Mutating a minibinder against the HPt domain-containing protein of Thiothrix lacustris

Target sequence: MSNKMFAAMGAVAMQIGEKETIELFQFALPIVIERQHALEQHLRAKEWAEFKQFAHKSIGSVRIYGSERLEVLLRQAHDIDNDGVDLLAYQQELSKEFEAVIDGIREWLAAH

Starting binder sequence: MKEEILKELEKEIEALKKHIENLNEDNVNDVIAAYPESFKEFRDGPPAEKVLDVLIILKFLYFKARFLYKIIKAA

The predicted pose of the binder on its target:
């Protein structure tokens, strides 16, 4: 987990309060996990229309967690079916960044 | 001035609370339209697929408005 992501979660707490951040992250955690699962299923099945749509709608909520790399990957979904895309590398990066966000939320919750 | 700001925040807090309590696939697009800057990525797609993500953002906005209310009231 990056120091930038942990700092972004702290900034949320400074904006809305610590108890409220705990409640928000507890609510969001299972949703983020389900988002990763759904996106990876669409990617494996090469369901491009579903993948693009689901990735696009996830961008707005992902910003809360401060993962700039995950946001970039979700925006890149627009071009997932273009020639020359390295799908294995893309999937590996997507999984890595989702896991980093999930672990970051868990670590923040454990520390607060 | 302070009292007027607090009254406007009370109205916004109550509106957000009602949106959170009532959010469903039938009304999610109306909620998105009410907060265009917060939800600009959400204007496309089927309503059912948006509800949980819109709910996360609504909860954030609700908590933020309540936090701001407390700060202004204490000042």
């Amino acid at each position: 987990m990056s120091n930038k992501m942990f700092a972004a979660m702290g900034a949320v707490a400074m904006q809305i309060g610590e108890k409220e951040t705990i409640e928000l992250f507890q609510f969001a955690l299972p949703i983020v996990i389900e988002r990763q699962h759904a996106l990876e299923q669409h990617l494996r099945a090469k369901e491009w229309a579903e993948f693009k749509q689901f990735a696009h709608k996830s961008i707005g909520s992902v910003r809360i967690y401060g993962s700039e790399r995950l946001e970039v990957l979700l925006r890149q979904a627009h071009d997932i079916d273009n020639d020359g895309v390295d799908l294995l590398a893309y999937q590996q990066e997507l999984s890595k960044e989702f896991e980093a966000v999930i672990d970051g939320i868990r670590e923040w919750l454990a520390a607060h | 001035m302070k009292e007027e700001i607090l009254k406007e925040l009370e109205k916004e807090i109550e509106a957000l609370k009602k949106h959170i309590e009532n959010l469903n696939e039938d009304n999610v697009n109306d909620v998105i339209a009410a907060y265009p800057e917060s939800f600009k990525e959400f204007r496309d797609g089927p309503p059912a697929e948006k509800v949980l993500d819109v709910l996360i953002i609504l909860k954030f906005l609700y908590f933020k408005a309540r936090f701001l209310y407390k700060i202004i009231k204490a000042a």

All structures and outcomes here are computed predictions about the interface, not measurements.

Q: Binder P46, in a loop, rests on target Q53, and binder F63, in helix 4, lies against target I16, E20 and E23. How would you characterise the impact of P46A+F63D on the bound state?

A: It is predicted to be strongly destabilised, with no reliable pose. Losing the aromatic ring and placing an acid beside two target glutamates could both hurt, though P46A may contribute. The starting binder remains the working design.

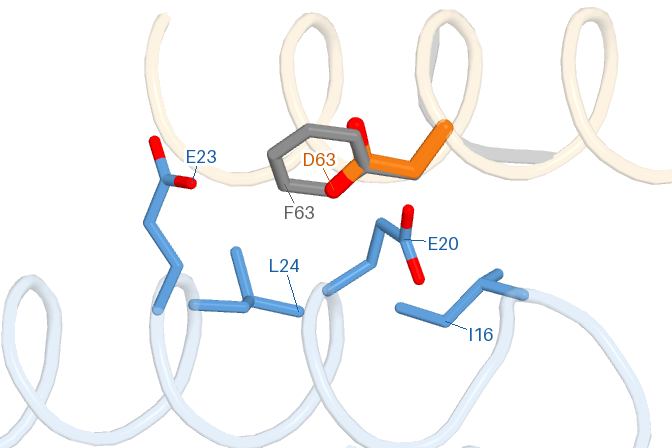
F63D overlaid on the earlier pose near target I16, E20, E23 and L24, with the old side chain gray, the new one orange and target residues blue. In every panel, a dashed line is a polar contact in that particular model; the description keeps to bonds found in a majority of the models.

Q: Binder D53, in helix 4, forms a salt bridge with target R35 and a hydrogen bond with target S61. Assess whether D53L damages binding.

A: It does; predicted binding suffers badly, and the variant is dropped. Its placement is uncertain, but leucine can make neither polar interaction, which probably explains the loss.

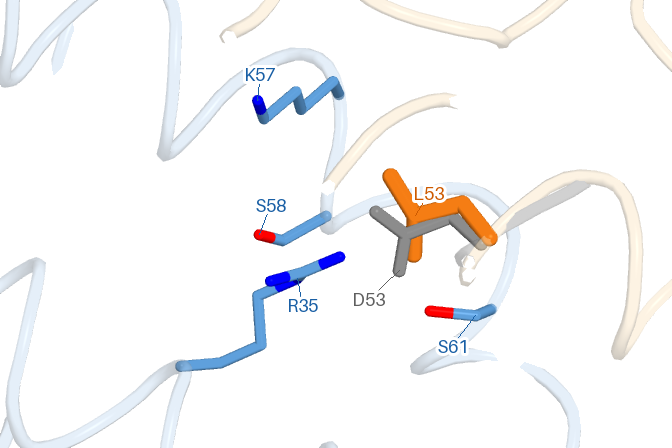
D53L overlaid on the earlier pose near target R35, K57, S58 and S61.

Q: Binder E41, in helix 3, pairs with target R63 and R75, leans on that R63, and makes a backbone hydrogen bond with target H56. True or false: E41D would boost affinity.

A: False; predicted affinity stays level, so E41 stays. Aspartate keeps both salt bridges and the hydrogen bond while its packing shifts to target I59, and binder K40 comes near the like-charged target R63. Charge seems to matter more here than length.

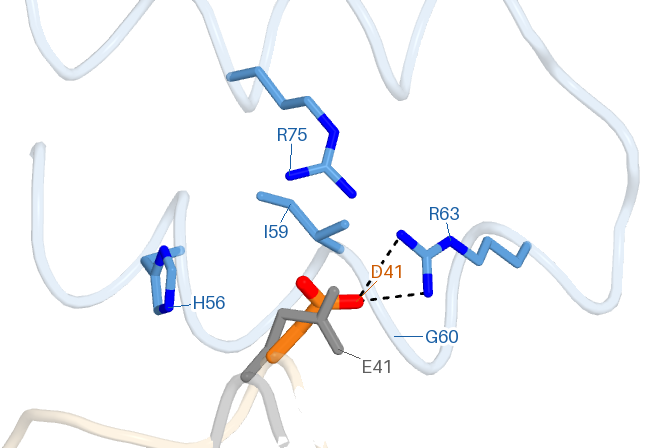
E41D with target H56, I59, G60, R63 and R75.

Q: Binder D53 bonds to target R35 and S61, while binder F67, further along helix 4, covers target Q15, I16 and G17. Could D53T+F67Y strengthen binding?

A: No, predicted binding falls, and neither mutation is kept. No dependable pose emerges. Threonine lacks the charge to pair with target R35, a plausible cause, but the tyrosine's effect cannot be separated out.

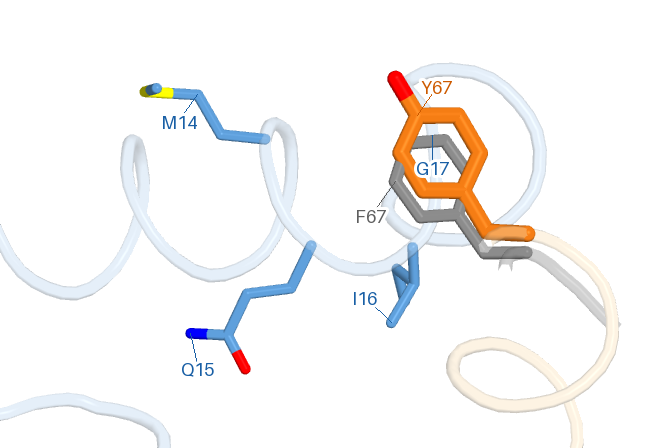
F67Y with target M14, Q15, I16 and G17.

Q: In helix 4, binder K59 lies against target F27 and binder K70 forms a salt bridge with target E20. What's the binding outcome of K59E+K70E?

A: A large predicted reduction, so both lysines stay. The complex cannot be modelled with confidence. K70E would turn attraction to target E20 into repulsion, and K59E shortens the hydrocarbon stretch available to the target's ring; either could be responsible.

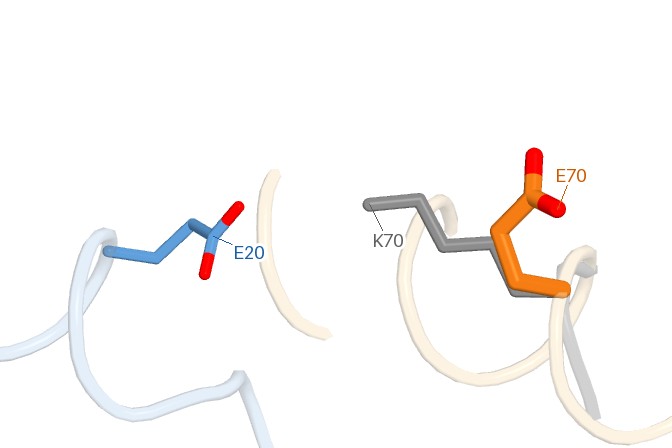
K70E overlaid on the earlier pose near target E20.

Q: Binder E41 engages target H56, R63 and R75, and binder K59 touches target F27. Is E41N+K59L tolerated without loss of affinity?

A: No, much of the predicted affinity is lost, and the variant is discarded without a trustworthy pose. Asparagine resembles the tolerated aspartate in size but cannot form salt bridges. That points to the missing charge, although K59L may share the blame.

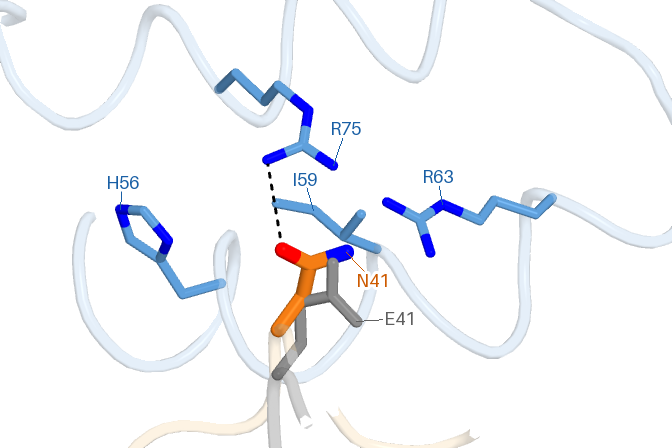
E41N with target H56, I59, R63 and R75.

Q: Binder F60, midway along helix 4, sits against target V12, I16 and L24. How would you characterise the impact of F60L on the bound state?

A: It is essentially unaltered in the prediction, and F60 is retained. Leucine keeps target I16 and L24 and trades V12 for I64. This greasy patch apparently accepts an aliphatic side chain as readily as an aromatic one.

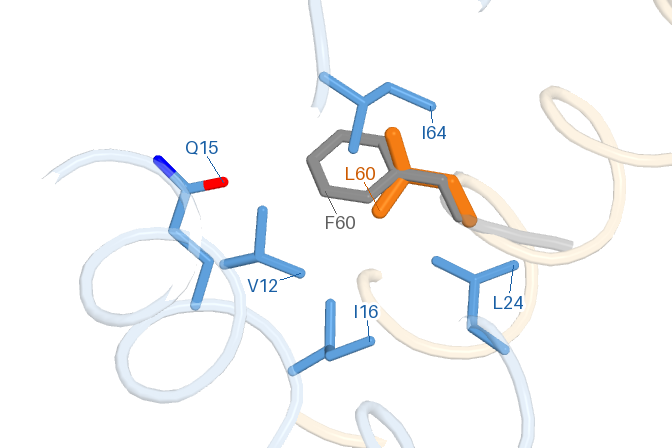
F60L with target V12, Q15, I16, L24 and I64.

Q: Binder F42, in helix 3, rests on target G60. Assess whether F42H damages binding.

A: It doesn't; predicted binding is stable, though with no gain the mutation is left out. Histidine instead hydrogen-bonds to the backbone of target K57, while binder E41 settles against target H56 and binder I57 against target S61. These contacts may offset the lost packing.

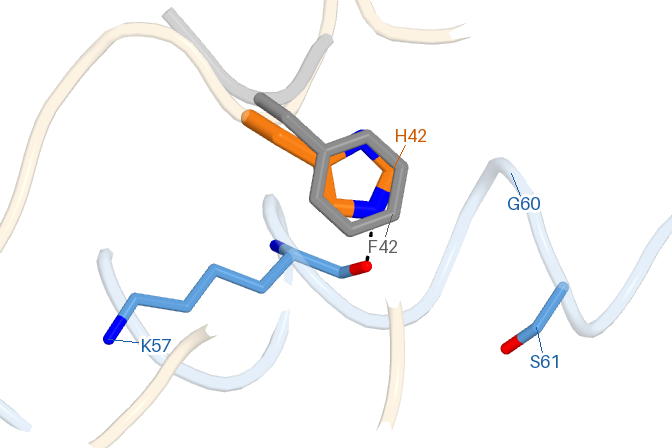
F42H with target K57, G60 and S61.

Q: Binder I57, in helix 4, touches target G60, and binder K70 pairs with target E20. True or false: I57P+K70R would boost affinity.

A: False; predicted affinity goes down, and the working design stands. The pose is unreliable. Arginine preserves the positive charge, so the likelier culprit is proline, which removes isoleucine's bulk and disrupts helices, but neither is tested alone.

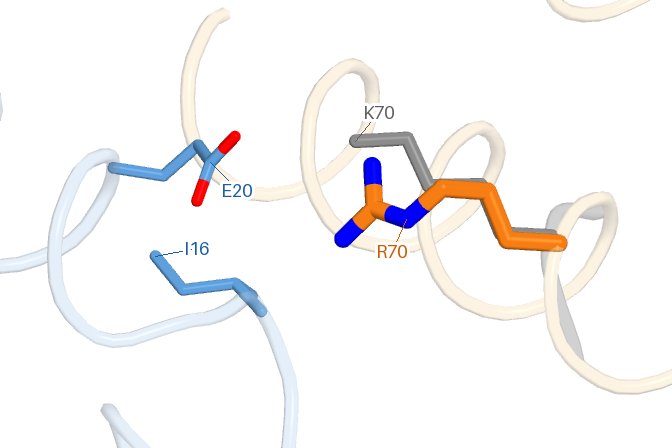
K70R with target I16 and E20.

Q: Binder F42 and I57 both press on target G60. Could F42L+I57R strengthen binding?

A: No, it is expected to reduce binding and is set aside, with no convincing pose. Glycine lets a partner approach the target's backbone closely, and a long, charged arginine may fit that spot poorly. The leucine's share is unknown.

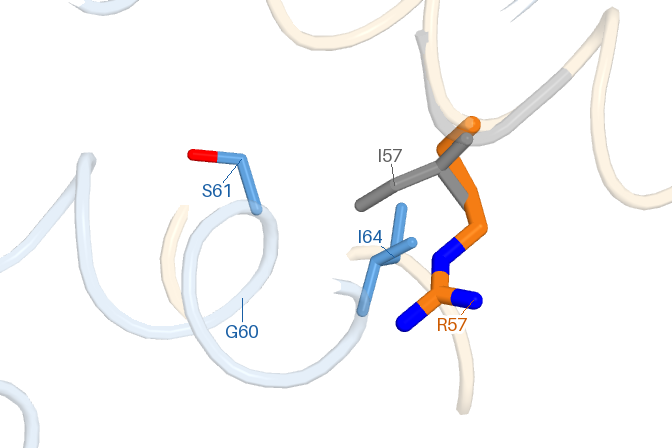
I57R with target G60, S61 and I64.

Q: Binder D53 bonds to target R35 and S61, and one helical turn away binder I57 meets target G60. What's the binding outcome of D53Q+I57N?

A: A steep predicted reduction, so neither is adopted. The binder has no well-defined placement. Glutamine can hydrogen-bond but cannot form the salt bridge, and asparagine makes a hydrophobic contact polar, so both mutations are plausible causes.

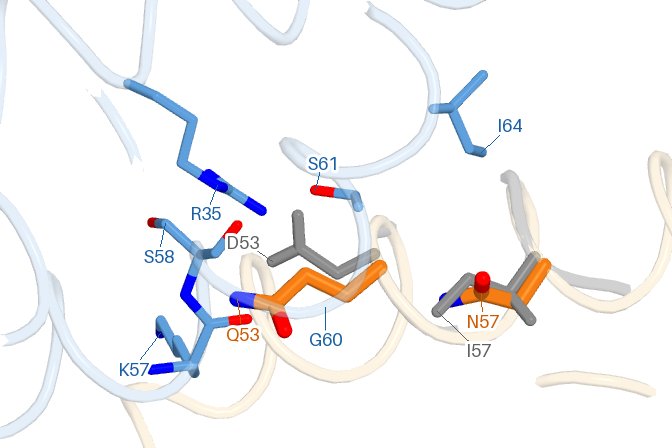
D53Q+I57N overlaid on the earlier pose near target R35, K57, S58, G60, S61 and I64.

Q: Binder F42 contacts target G60, and binder D53 contacts target R35 and S61. Is F42L+D53N tolerated without loss of affinity?

A: No, predicted affinity drops sharply and the pose is uncertain, so the variant is rejected. Asparagine is close to an uncharged copy of aspartate. F42L clouds the comparison, but every variant that removes this charge fares worse, suggesting that the salt bridge matters.

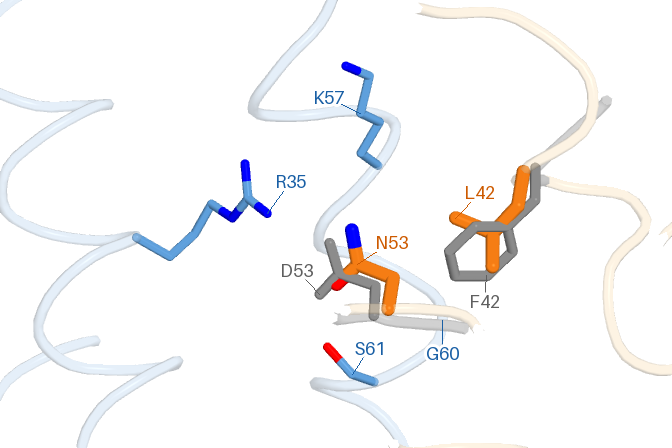
F42L+D53N with target R35, K57, G60 and S61.

Q: Binder P46 lies against target Q53. How would you characterise the impact of P46K on the bound state?

A: Its predicted stability hardly changes, and proline stays. Lysine only grazes target Q53; binder I57 gains contact with target S61, while binder F42 leaves target G60. The proline appears dispensable, which makes F63D the stronger suspect in the first variant.

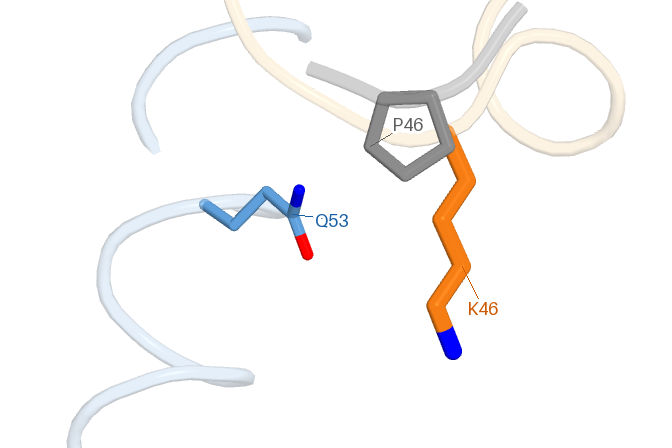
P46K with target Q53.

Q: Binder E49, in the same loop, meets target K57 through a salt bridge, a backbone hydrogen bond and packing. Assess whether E49Q damages binding.

A: It doesn't; modelled binding holds steady, and the working design is unchanged. Glutamine gives up those contacts and lies against target F54. Either the new packing compensates or this salt bridge contributes little.

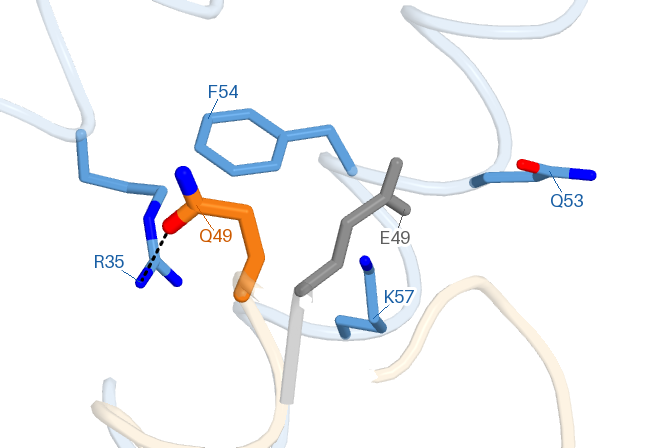
E49Q with target R35, Q53, F54 and K57.

Q: Binder F67 covers target Q15, I16 and G17. True or false: F67H would boost affinity.

A: True, predicted affinity goes up, and this variant becomes the working design. Histidine loses target G17 but stays against Q15 and I16, and adds a hydrogen bond to the backbone of target M14. A flat ring that can also satisfy a backbone polar group probably suits this edge of the site.

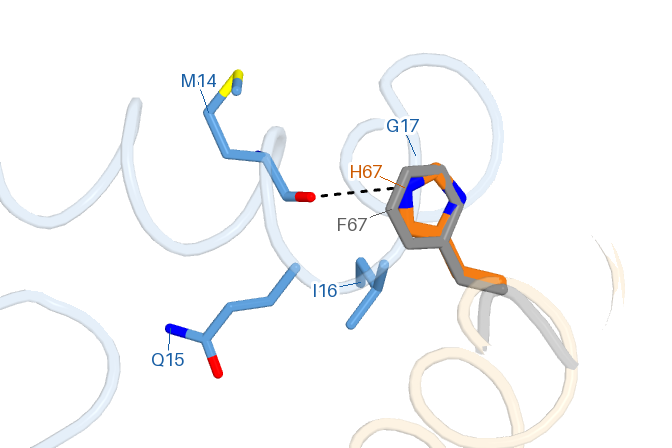
F67H with target M14, Q15, I16 and G17.

Q: Binder M1, at the chain's start, has no lasting target contact, and binder L52, early in helix 4, touches target I31. Could M1S+L52D strengthen the working design's binding?

A: Yes, predicted binding improves greatly, and both mutations join F67H in the working design. S1 makes no steady contact, and D52 still touches target I31. Binder P46 gains a backbone hydrogen bond with target K57, and binder K40 nears the like-charged target R63. Binder F42 loses its packing against target G60, as does binder E49 against target K57.

These contacts do not readily explain so large a gain. Aspartate might stabilise the start of its helix or benefit from nearby target R35, though no such salt bridge appears, and neither mutation is tested alone.

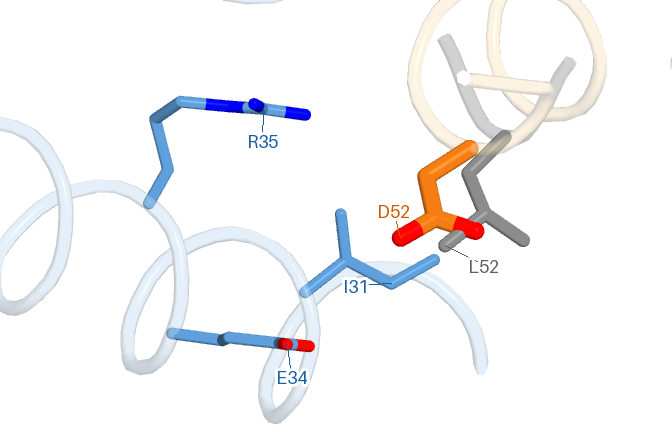
L52D with target I31, E34 and R35.

Q: Binder F63 still lies against target I16, E20 and E23. What's the binding outcome of F63K?

A: A large predicted reduction against the working design, so F63 stays. No credible pose is found, even though lysine might have paired with the glutamates. Variants with either charge here fare badly, suggesting that the ring's broad nonpolar surface is what counts.

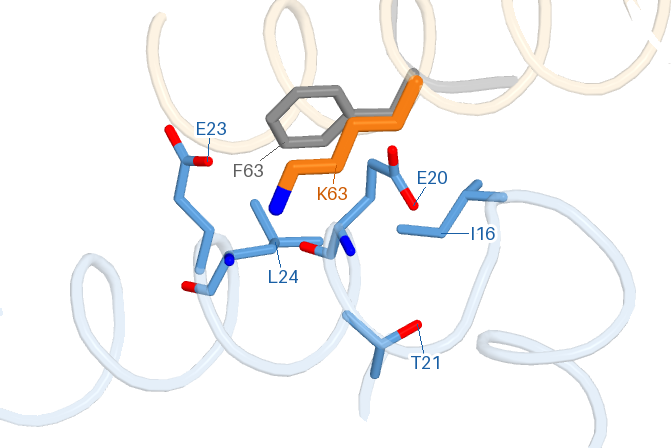
F63K overlaid on the earlier pose near target I16, E20, T21, E23 and L24.

The best design overall carries M1S+L52D+F67H. It has a confidently modelled interface and is predicted to bind far better than the starting binder.

Final binder sequence: SKEEILKELEKEIEALKKHIENLNEDNVNDVIAAYPESFKEFRDGPPAEKVDDVLIILKFLYFKARHLYKIIKAA

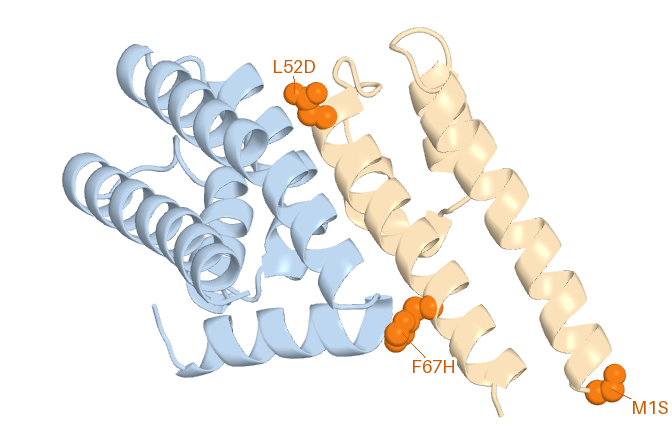
The whole final complex, with the target pale blue, the binder pale orange and side chains that differ from the start as orange spheres.

The predictions favor a binder that lays a nonpolar helix face along target I16, L24, F27 and I31. On the binder, that means phenylalanine at 63 and phenylalanine or leucine at 60. Binder L55 and I56 add packing but are never varied. At the edge, histidine at binder 67 is favored for reaching the backbone of target M14, and aspartate at binder 52 is favored in company with serine at 1.

Around this face, the predictions favor aspartate at binder 53 for target R35 and S61, and probably need an acid of either length at binder 41 for target R63 and R75. Binder I57, K59 and K70 are worth keeping, though the evidence comes only from paired mutations. Binder 42, 46 and 49 each accept a substitution with little predicted effect. The changes to avoid are neutralising binder 53 and putting a charge at 63, and, less certainly, neutralising 41, placing proline or a polar residue at 57, or reversing the charge at 70.